# Substitutions in a minibinder against a HicB family protein

The starting design was a 71-residue minibinder that rested one helix and one strand against its target, a HicB family protein from Bacillota. No binding was measured, and every structure and outcome described here is a computed prediction.

Target sequence: MISSLMEYNGYHAKVEFDQEDQIFIGLVLGINDSLNFHGESVKELTQSMHDCIDNYFDYCKKIGKEPERDFHKA

Starting design: NPIEASRRVRRRLFKRNLRRFLERVASYLPPGVEISDELIERLADRMFDPDAGQFQIPLDEVIRQIREIMQ

The predicted pose of the binder on its target:
């Protein structure tokens, strides 16, 4: 089981540290679509998560797609 | 050049995320598809946005792109 480290707008994301590129990487959990974000600091990572999810909603709206929801409750 | 270095890192992250994504959704891919370095590179050429700060890859979109590559 992967513990959620971040939450925004009903989505949960796990965070990993990429040692090769020295950067934090976030992955939104519980959906089939691939939503990823990254940052060099917690502040930058948090902003990137919010932007990622907001942009996903805008994309879904443009094409008439229902945004996927987490298949499991937190 | 910081802009070029950031773009190279982002493209590398995109490709690694894409490989992990395809492995996670392998059962949805067309039969006979091999998740190879060549496929990943061709998908990145088609789908990576050098100006984007995040990566959103809908499953239906990646399947469509793979089918176009396989034509």
């Amino acid at each position: 089981m992967i513990s959620s480290l971040m939450e925004y707008n009903g989505y949960h994301a796990k965070v990993e540290f990429d040692q090769e590129d020295q950067i934090f990487i976030g992955l939104v959990l519980g959906i089939n679509d691939s939503l990823n974000f990254h940052g060099e600091s917690v502040k930058e990572l948090t902003q990137s998560m919010h932007d990622c999810i907001d942009n996903y909603f805008d994309y879904c709206k443009k094409i008439g797609k229902e945004p996927e929801r987490d298949f499991h409750k937190a | 050049n910081p802009i070029e270095a950031s773009r190279r890192v982002r493209r590398r992250l995109f490709k690694r995320n894409l490989r992990r994504f395809l492995e996670r959704v392998a059962s949805y891919l067309p039969p006979g598809v091999e998740i190879s370095d060549e496929l990943i590179e061709r998908l990145a050429d088609r789908m990576f946005d050098p100006d984007a700060g995040q990566f959103q890859i809908p499953l239906d979109e990646v399947i469509r792109q793979i089918r176009e590559i396989m034509q």

The binder's strand paired with a target strand, with backbone hydrogen bonds from its Phe55 and Ile57 to the target's Asn36 and Ser34. Binder Gln54, Gln56 and Pro58 faced a target helix carrying Cys52, Asn55 and Tyr59. The binder's first helix lay across the target's sheet, setting Leu13 against target Ile23, Ile25 and His38, while its arginines met target Glu16, Asp18, Glu20 and Asp21.

Each candidate was made from, and compared with, the best design so far, called the parent sequence.

## R20H

R20H gave a worse predicted binder. Binder Arg20 had formed a salt bridge with target Glu16, which the shorter, mostly neutral histidine would be unlikely to reproduce. The candidate could not be placed reliably on the target, however, so the cause remained uncertain. The parent sequence was kept.

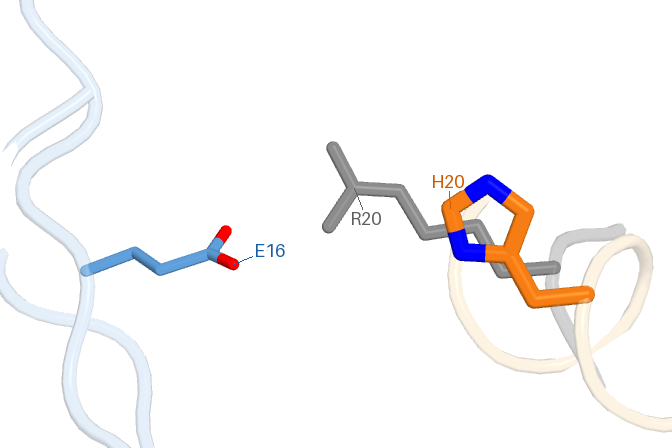
R20H beside target Glu16, with the old side chain in gray, the new one in orange and the target's residues in blue. Dashes in these pictures mark polar contacts in a single prediction; the text follows the consensus of the predictions, so the two can differ.

## Q56S+I57Q+L59R

Owing to Q56S+I57Q+L59R, the modelled complex weakened. In the parent sequence, Gln56 had touched target Leu35 and Cys52, while the backbones of binder Ile57 and Leu59 had bonded to target Ser34 and Asp33. Making two hydrophobic side chains polar may have unsettled this segment, but no dependable arrangement emerged to show it. All three substitutions were dropped.

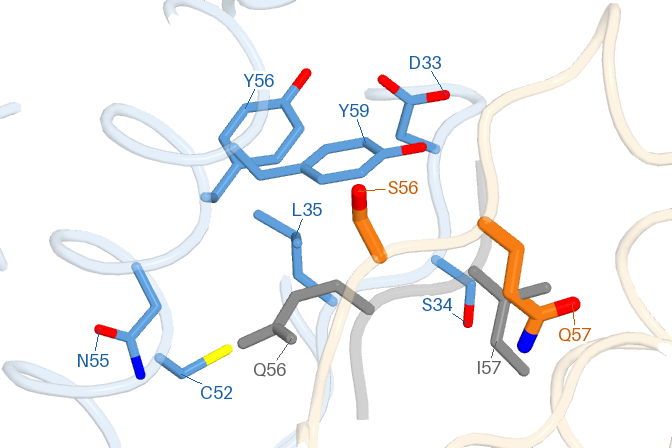
Q56S and I57Q with target Ser34, Leu35 and Cys52.

## R10P+L13M+R24Y

For binding to the target, R10P+L13M+R24Y was predicted to be harmful. Binder Arg10 and Leu13 had both leaned on target His38, and binder Arg24 had hydrogen-bonded to the backbone of target Ile31. Proline tends to break helices, making it a plausible culprit, although the candidate's position was uncertain and no substitution was isolated. None was retained.

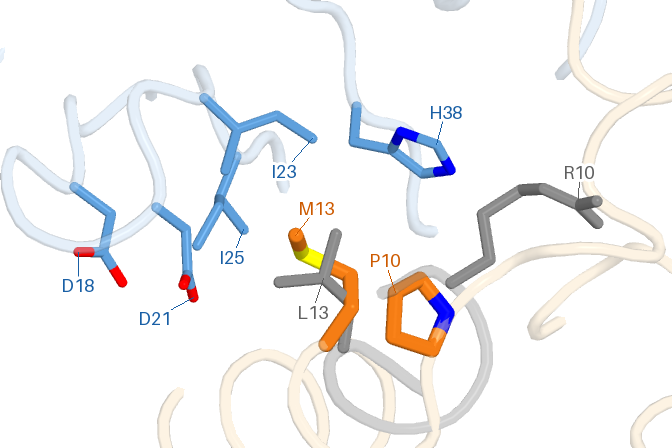
L13M and R10P near target Ile23, Ile25 and His38.

## I57F

I57F produced a far better predicted binder. Binder Phe57 kept the backbone pairing with target Ser34 and also packed against that residue, probably because a broad ring covers the strand better than isoleucine does. Binder Tyr28 and Phe55 gained hydrogen bonds to target Asn32 and Asn36, respectively, while binder Gln56 lost its packing with target Cys52. This candidate became the parent sequence.

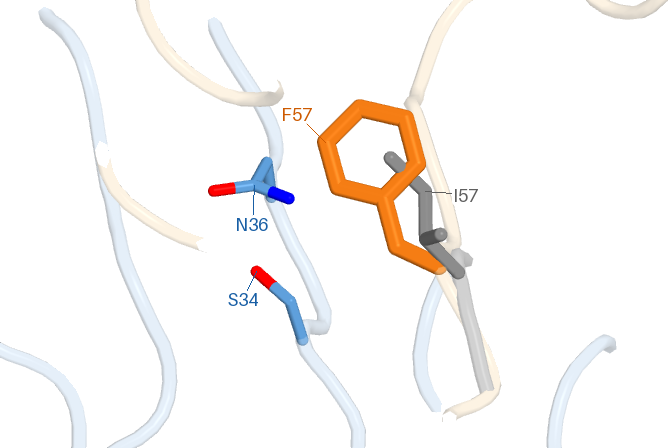
I57F alongside target Ser34 and Asn36.

## F55A

With F55A, the computed complex weakened greatly. Binder Ala55 preserved the backbone bonds to target Asn36 but lacked the ring's packing against target Asn36 and His38. Binder Gln54 and Gln56 also lost their hydrogen bonds to the target helix, and new bonds elsewhere did not compensate. Between these two glutamines, the ring apparently helped seat the strand. The parent sequence stood.

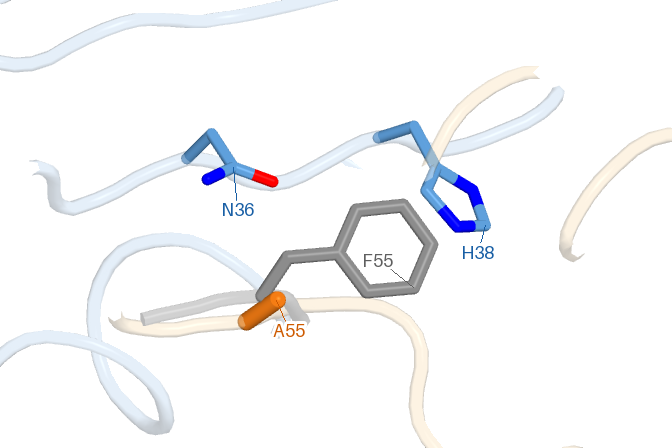
F55A next to target Asn36 and His38.

## P58Y

For predicted binding, P58Y was very harmful. Binder Pro58 had rested on target Tyr59; tyrosine kept that contact and also reached target Asp33 and Tyr56. Meanwhile, binder Gln56 lost its own contact with target Tyr56, suggesting that the large ring competed with a neighbour for space. Proline was retained.

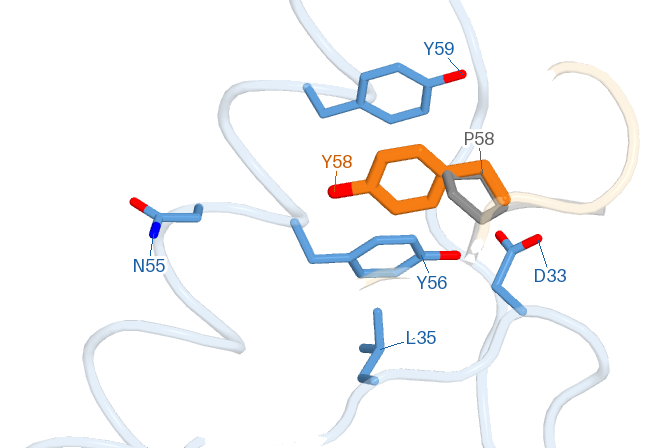
P58Y among target Asp33, Tyr56 and Tyr59.

## L13D+Q56T+F57L

L13D+Q56T+F57L made a far worse binder in the prediction. Binder Leu13 had packed against target Ile25 and His38, whereas aspartate brought a negative charge close to target Asp18 and Asp21. Binder Thr56 still touched target Tyr56 but missed Leu35 and Cys52, and binder Leu57 kept the contacts with target Ser34. Charge repulsion and lost packing were both plausible causes, and the set was discarded.

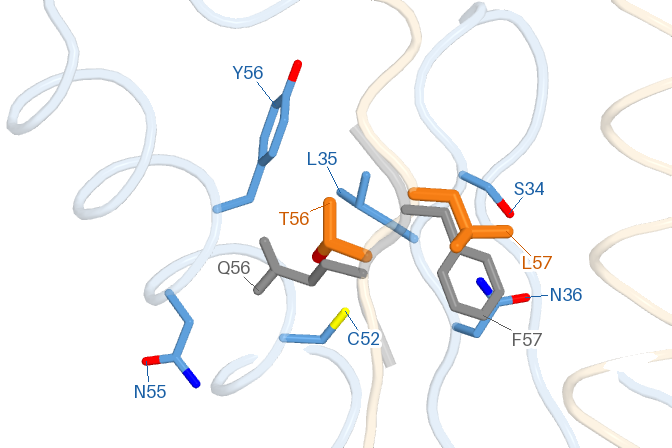
Q56T and F57L with target Ser34, Leu35, Cys52 and Tyr56.

## R16L+F21I+L59I

As a result of R16L+F21I+L59I, the predicted complex became much weaker. Binder Arg16 had paired with target Asp18, binder Phe21 had covered target Ser34, and the backbone of binder Leu59 had bonded to target Asp33. Without a trustworthy placement of the candidate, the loss could not be traced to any one contact. The parent sequence was unchanged.

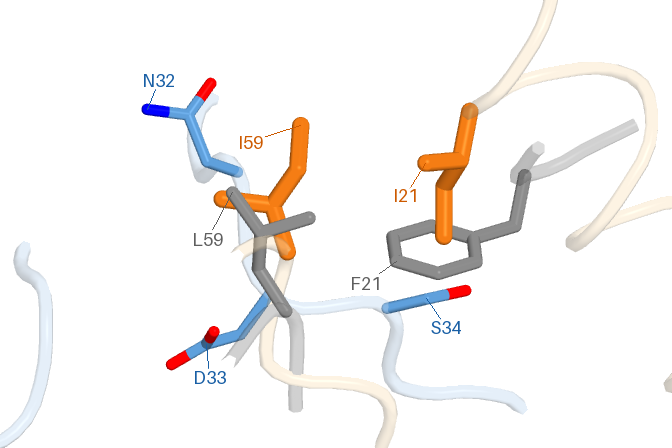
F21I and L59I near target Asn32, Asp33 and Ser34.

## R12Y+F21Y+Q54L

For binding, R12Y+F21Y+Q54L was computed to be highly damaging. It removed the charge that binder Arg12 had offered target Asp21 and added a hydroxyl to the ring over target Ser34. It also removed the amide of binder Gln54, a residue that had hydrogen-bonded to target Asn55. How the candidate would sit was unresolved, leaving the cause open, and it was set aside.

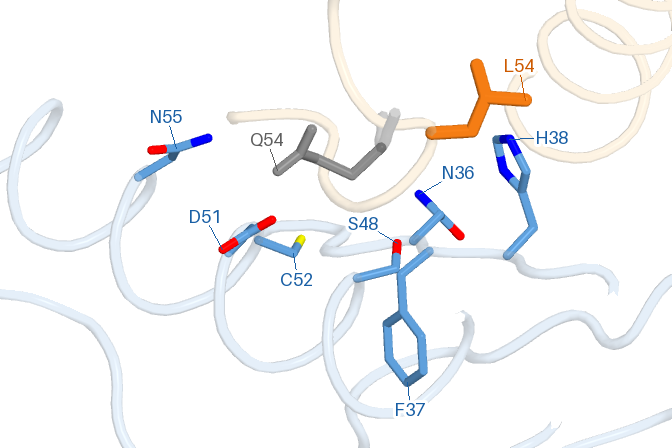
Q54L, laid onto the earlier design's pose, with target Asp51, Cys52 and Asn55.

## S6R

S6R yielded a better predicted binder. Binder Ser6 had made no lasting contact, and arginine only grazed target Glu40, too little to explain the gain. Elsewhere, binder Gly53 gained backbone pairing with target His38, and binder Asn17 traded packing for a hydrogen bond with target Asn36. The links from binder Arg20 and Tyr28 to target Glu16 and Asn32 were lost. The substitution was carried forward.

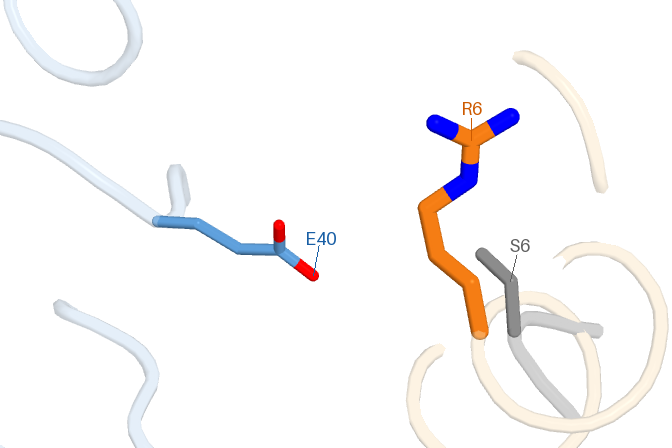
S6R near target Glu40.

## N17L

Owing to N17L, the modelled complex weakened. Binder Leu17 packed against target Ile25 and Asn36 in place of the hydrogen bond to Asn36. Although binder Arg20 and Gln56 regained contacts, binder Phe55 no longer packed against target Asn36. The bulkier leucine may have crowded this spot, and asparagine stayed.

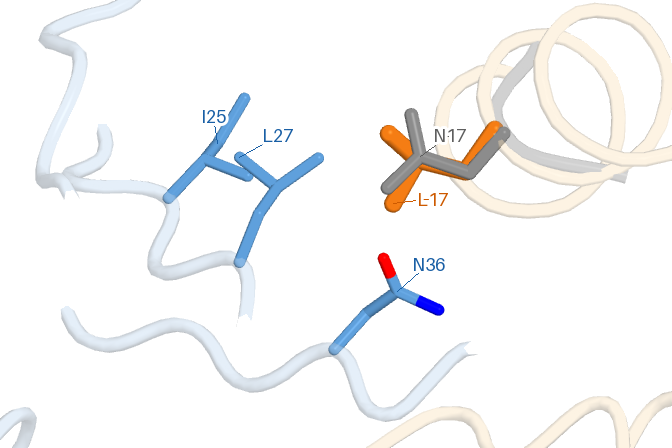
N17L facing target Ile25, Leu27 and Asn36.

## Q54Y+F55A+Q56I

For binding to the target, Q54Y+F55A+Q56I was predicted to be beneficial. Binder Tyr54 kept the contacts with target Phe37, Asp51 and Cys52, adding packing and a hydrogen bond with target Asn55. Binder Ile56 reached target Leu35 and Asn55 as well as Tyr56, while binder Ala55 held only its backbone bonds.

Because F55A alone had been very costly, the two flanking substitutions probably compensated by filling the partly hydrophobic surface between the target's strand and helix. Their separate shares were unknown. All three entered the parent sequence.

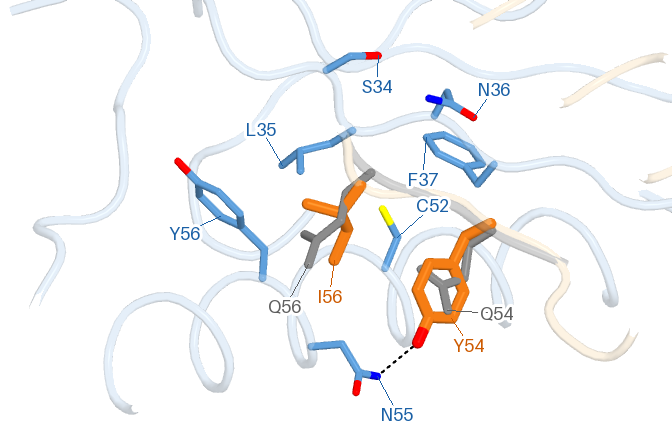
Q54Y and Q56I with target Leu35, Phe37, Cys52, Asn55 and Tyr56.

## N17T

N17T brought essentially no change in predicted binding. Binder Thr17 still packed against target Asn36 without asparagine's hydrogen bond, and binder Phe21 lost touch with target Asp33. The hydrogen bond thus seemed dispensable, which pointed to size or hydrophobicity as leucine's earlier problem. The parent sequence was kept.

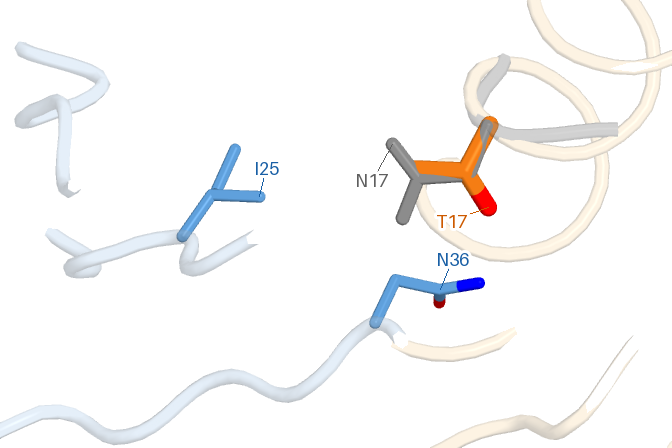
N17T beside target Ile25 and Asn36.

## R16Y

With R16Y, the computed complex held about as well as before. Binder Arg16 had formed salt bridges with target Glu16 and Asp18; tyrosine instead hydrogen-bonded to Glu16 and lay against target Ile25. Binder Arg12 picked up target Asp18, which may have helped balance the exchange. The substitution was not adopted.

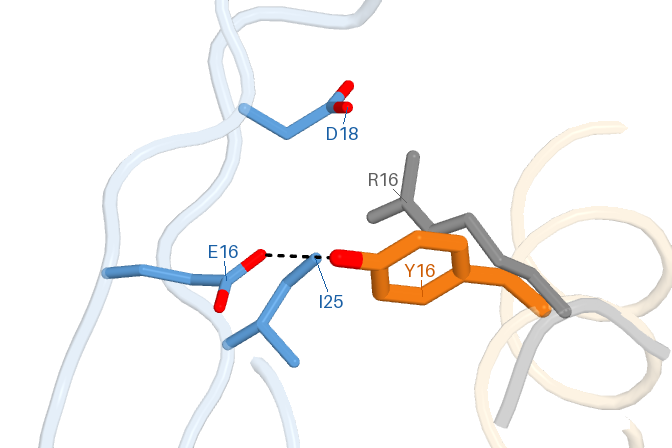
R16Y among target Glu16, Asp18 and Ile25.

## P58V

For modelled binding, P58V was inconsequential. Binder Val58 kept the contact with target Tyr59 and added target Asp33 and Lys65. Binder Arg10 gained a salt bridge, while binder Arg20, Arg24 and Leu59 lost polar contacts. Unlike tyrosine, valine stayed clear of target Tyr56, perhaps explaining why it was tolerated. Proline remained.

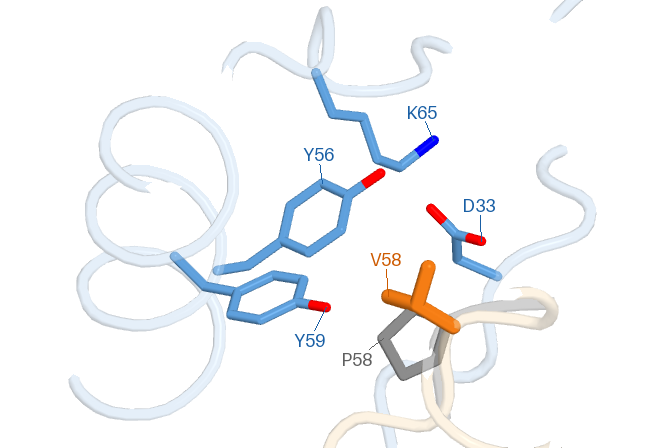
P58V with target Asp33, Tyr56, Tyr59 and Lys65.

## R6T

R6T left predicted binding about the same. In this parent sequence, Arg6 formed salt bridges with target Glu40 and Glu44, whereas threonine made no persistent contact. Those bridges therefore appeared to contribute little, and the earlier gain from S6R remained unexplained. Arginine was kept.

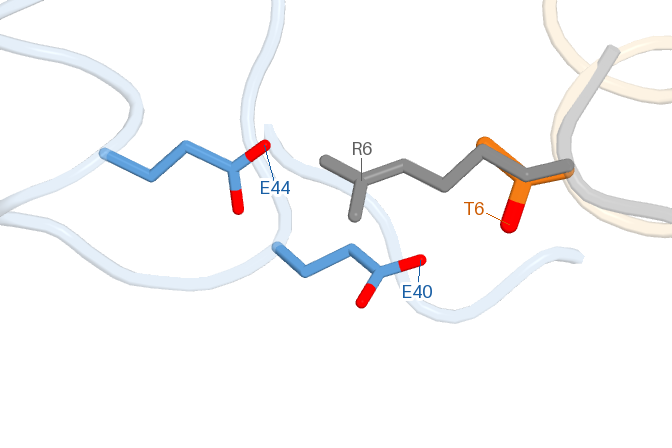
R6T near target Glu40 and Glu44.

## R12A

After R12A, the complex was expected to stay about as strong. Alanine removed the salt bridge from binder Arg12 to target Asp21, and binder Leu13 lost contact with target Ile23. Surface charge pairs often add little because water competes for both partners, as may have happened here. The parent sequence stood.

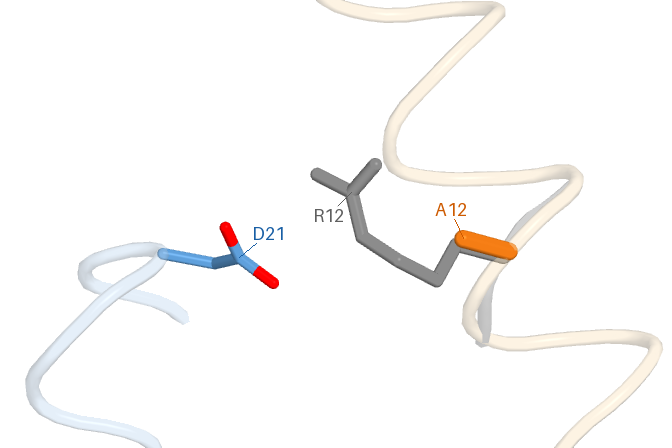
R12A opposite target Asp21.

## R12K

For binding to the target, R12K made little predicted difference. Binder Lys12 preserved the salt bridge with target Asp21 and added one with target Glu20. Together with the alanine result, this suggested a permissive position. The substitution was not carried forward.

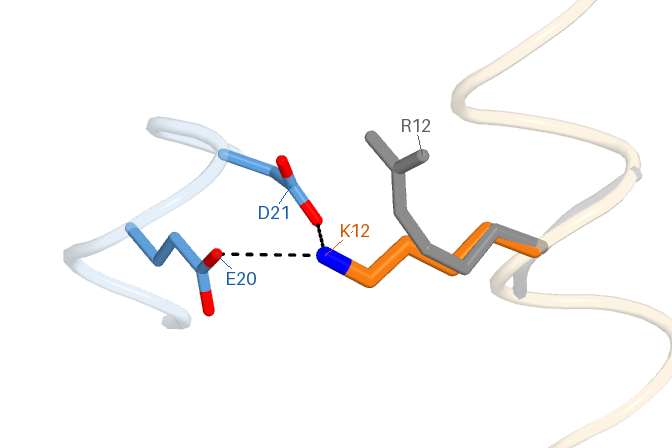
R12K beside target Glu20 and Asp21.

## The final design and what the target wants

The best design overall carried S6R+Q54Y+F55A+Q56I+I57F. It ranked far above the start in predicted binding, and its interface was modelled with confidence.

Final design: NPIEARRRVRRRLFKRNLRRFLERVASYLPPGVEISDELIERLADRMFDPDAGYAIFPLDEVIRQIREIMQ

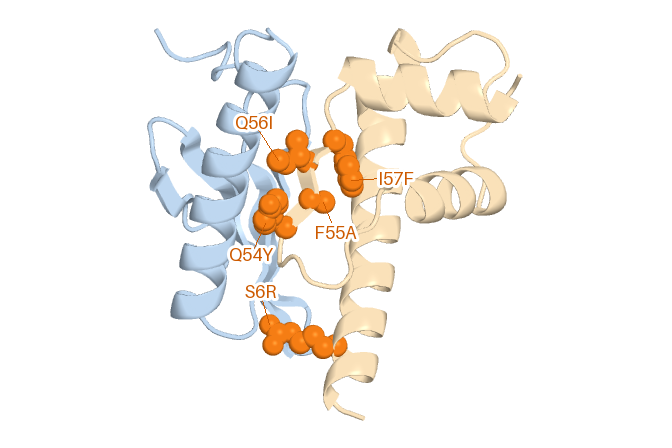
The whole final complex, with the target in pale blue, the binder in pale orange and the side chains that differ from the start as orange spheres.

The predictions favored a binder whose backbone paired with target Ser34, Asn36 and His38, backed by aromatic and hydrophobic side chains. Phenylalanine at binder position 57 had the clearest support. Tyrosine at 54 and isoleucine at 56 together suited the surface around target Leu35, Phe37, Asn55 and Tyr56. Alanine at binder position 55 was acceptable in their company, but very costly between glutamines.

Along the binder's first helix, the favored designs kept Leu13 over target Ile25 and His38, Phe21 over target Ser34, and arginines facing the acidic residues, although positions 13 and 21 were never varied alone. Binder position 20 preferred arginine to histidine, and 17 suited a small polar residue. Positions 6, 12 and 16 each tolerated losing their charge.

The predictions argued against tyrosine at binder position 58, where proline or valine sufficed, and against leucine at 17, even though both touched more of the target. With less certainty, since the substitutions came in groups, they also argued against proline within the first helix and a negative charge near target Asp18 and Asp21.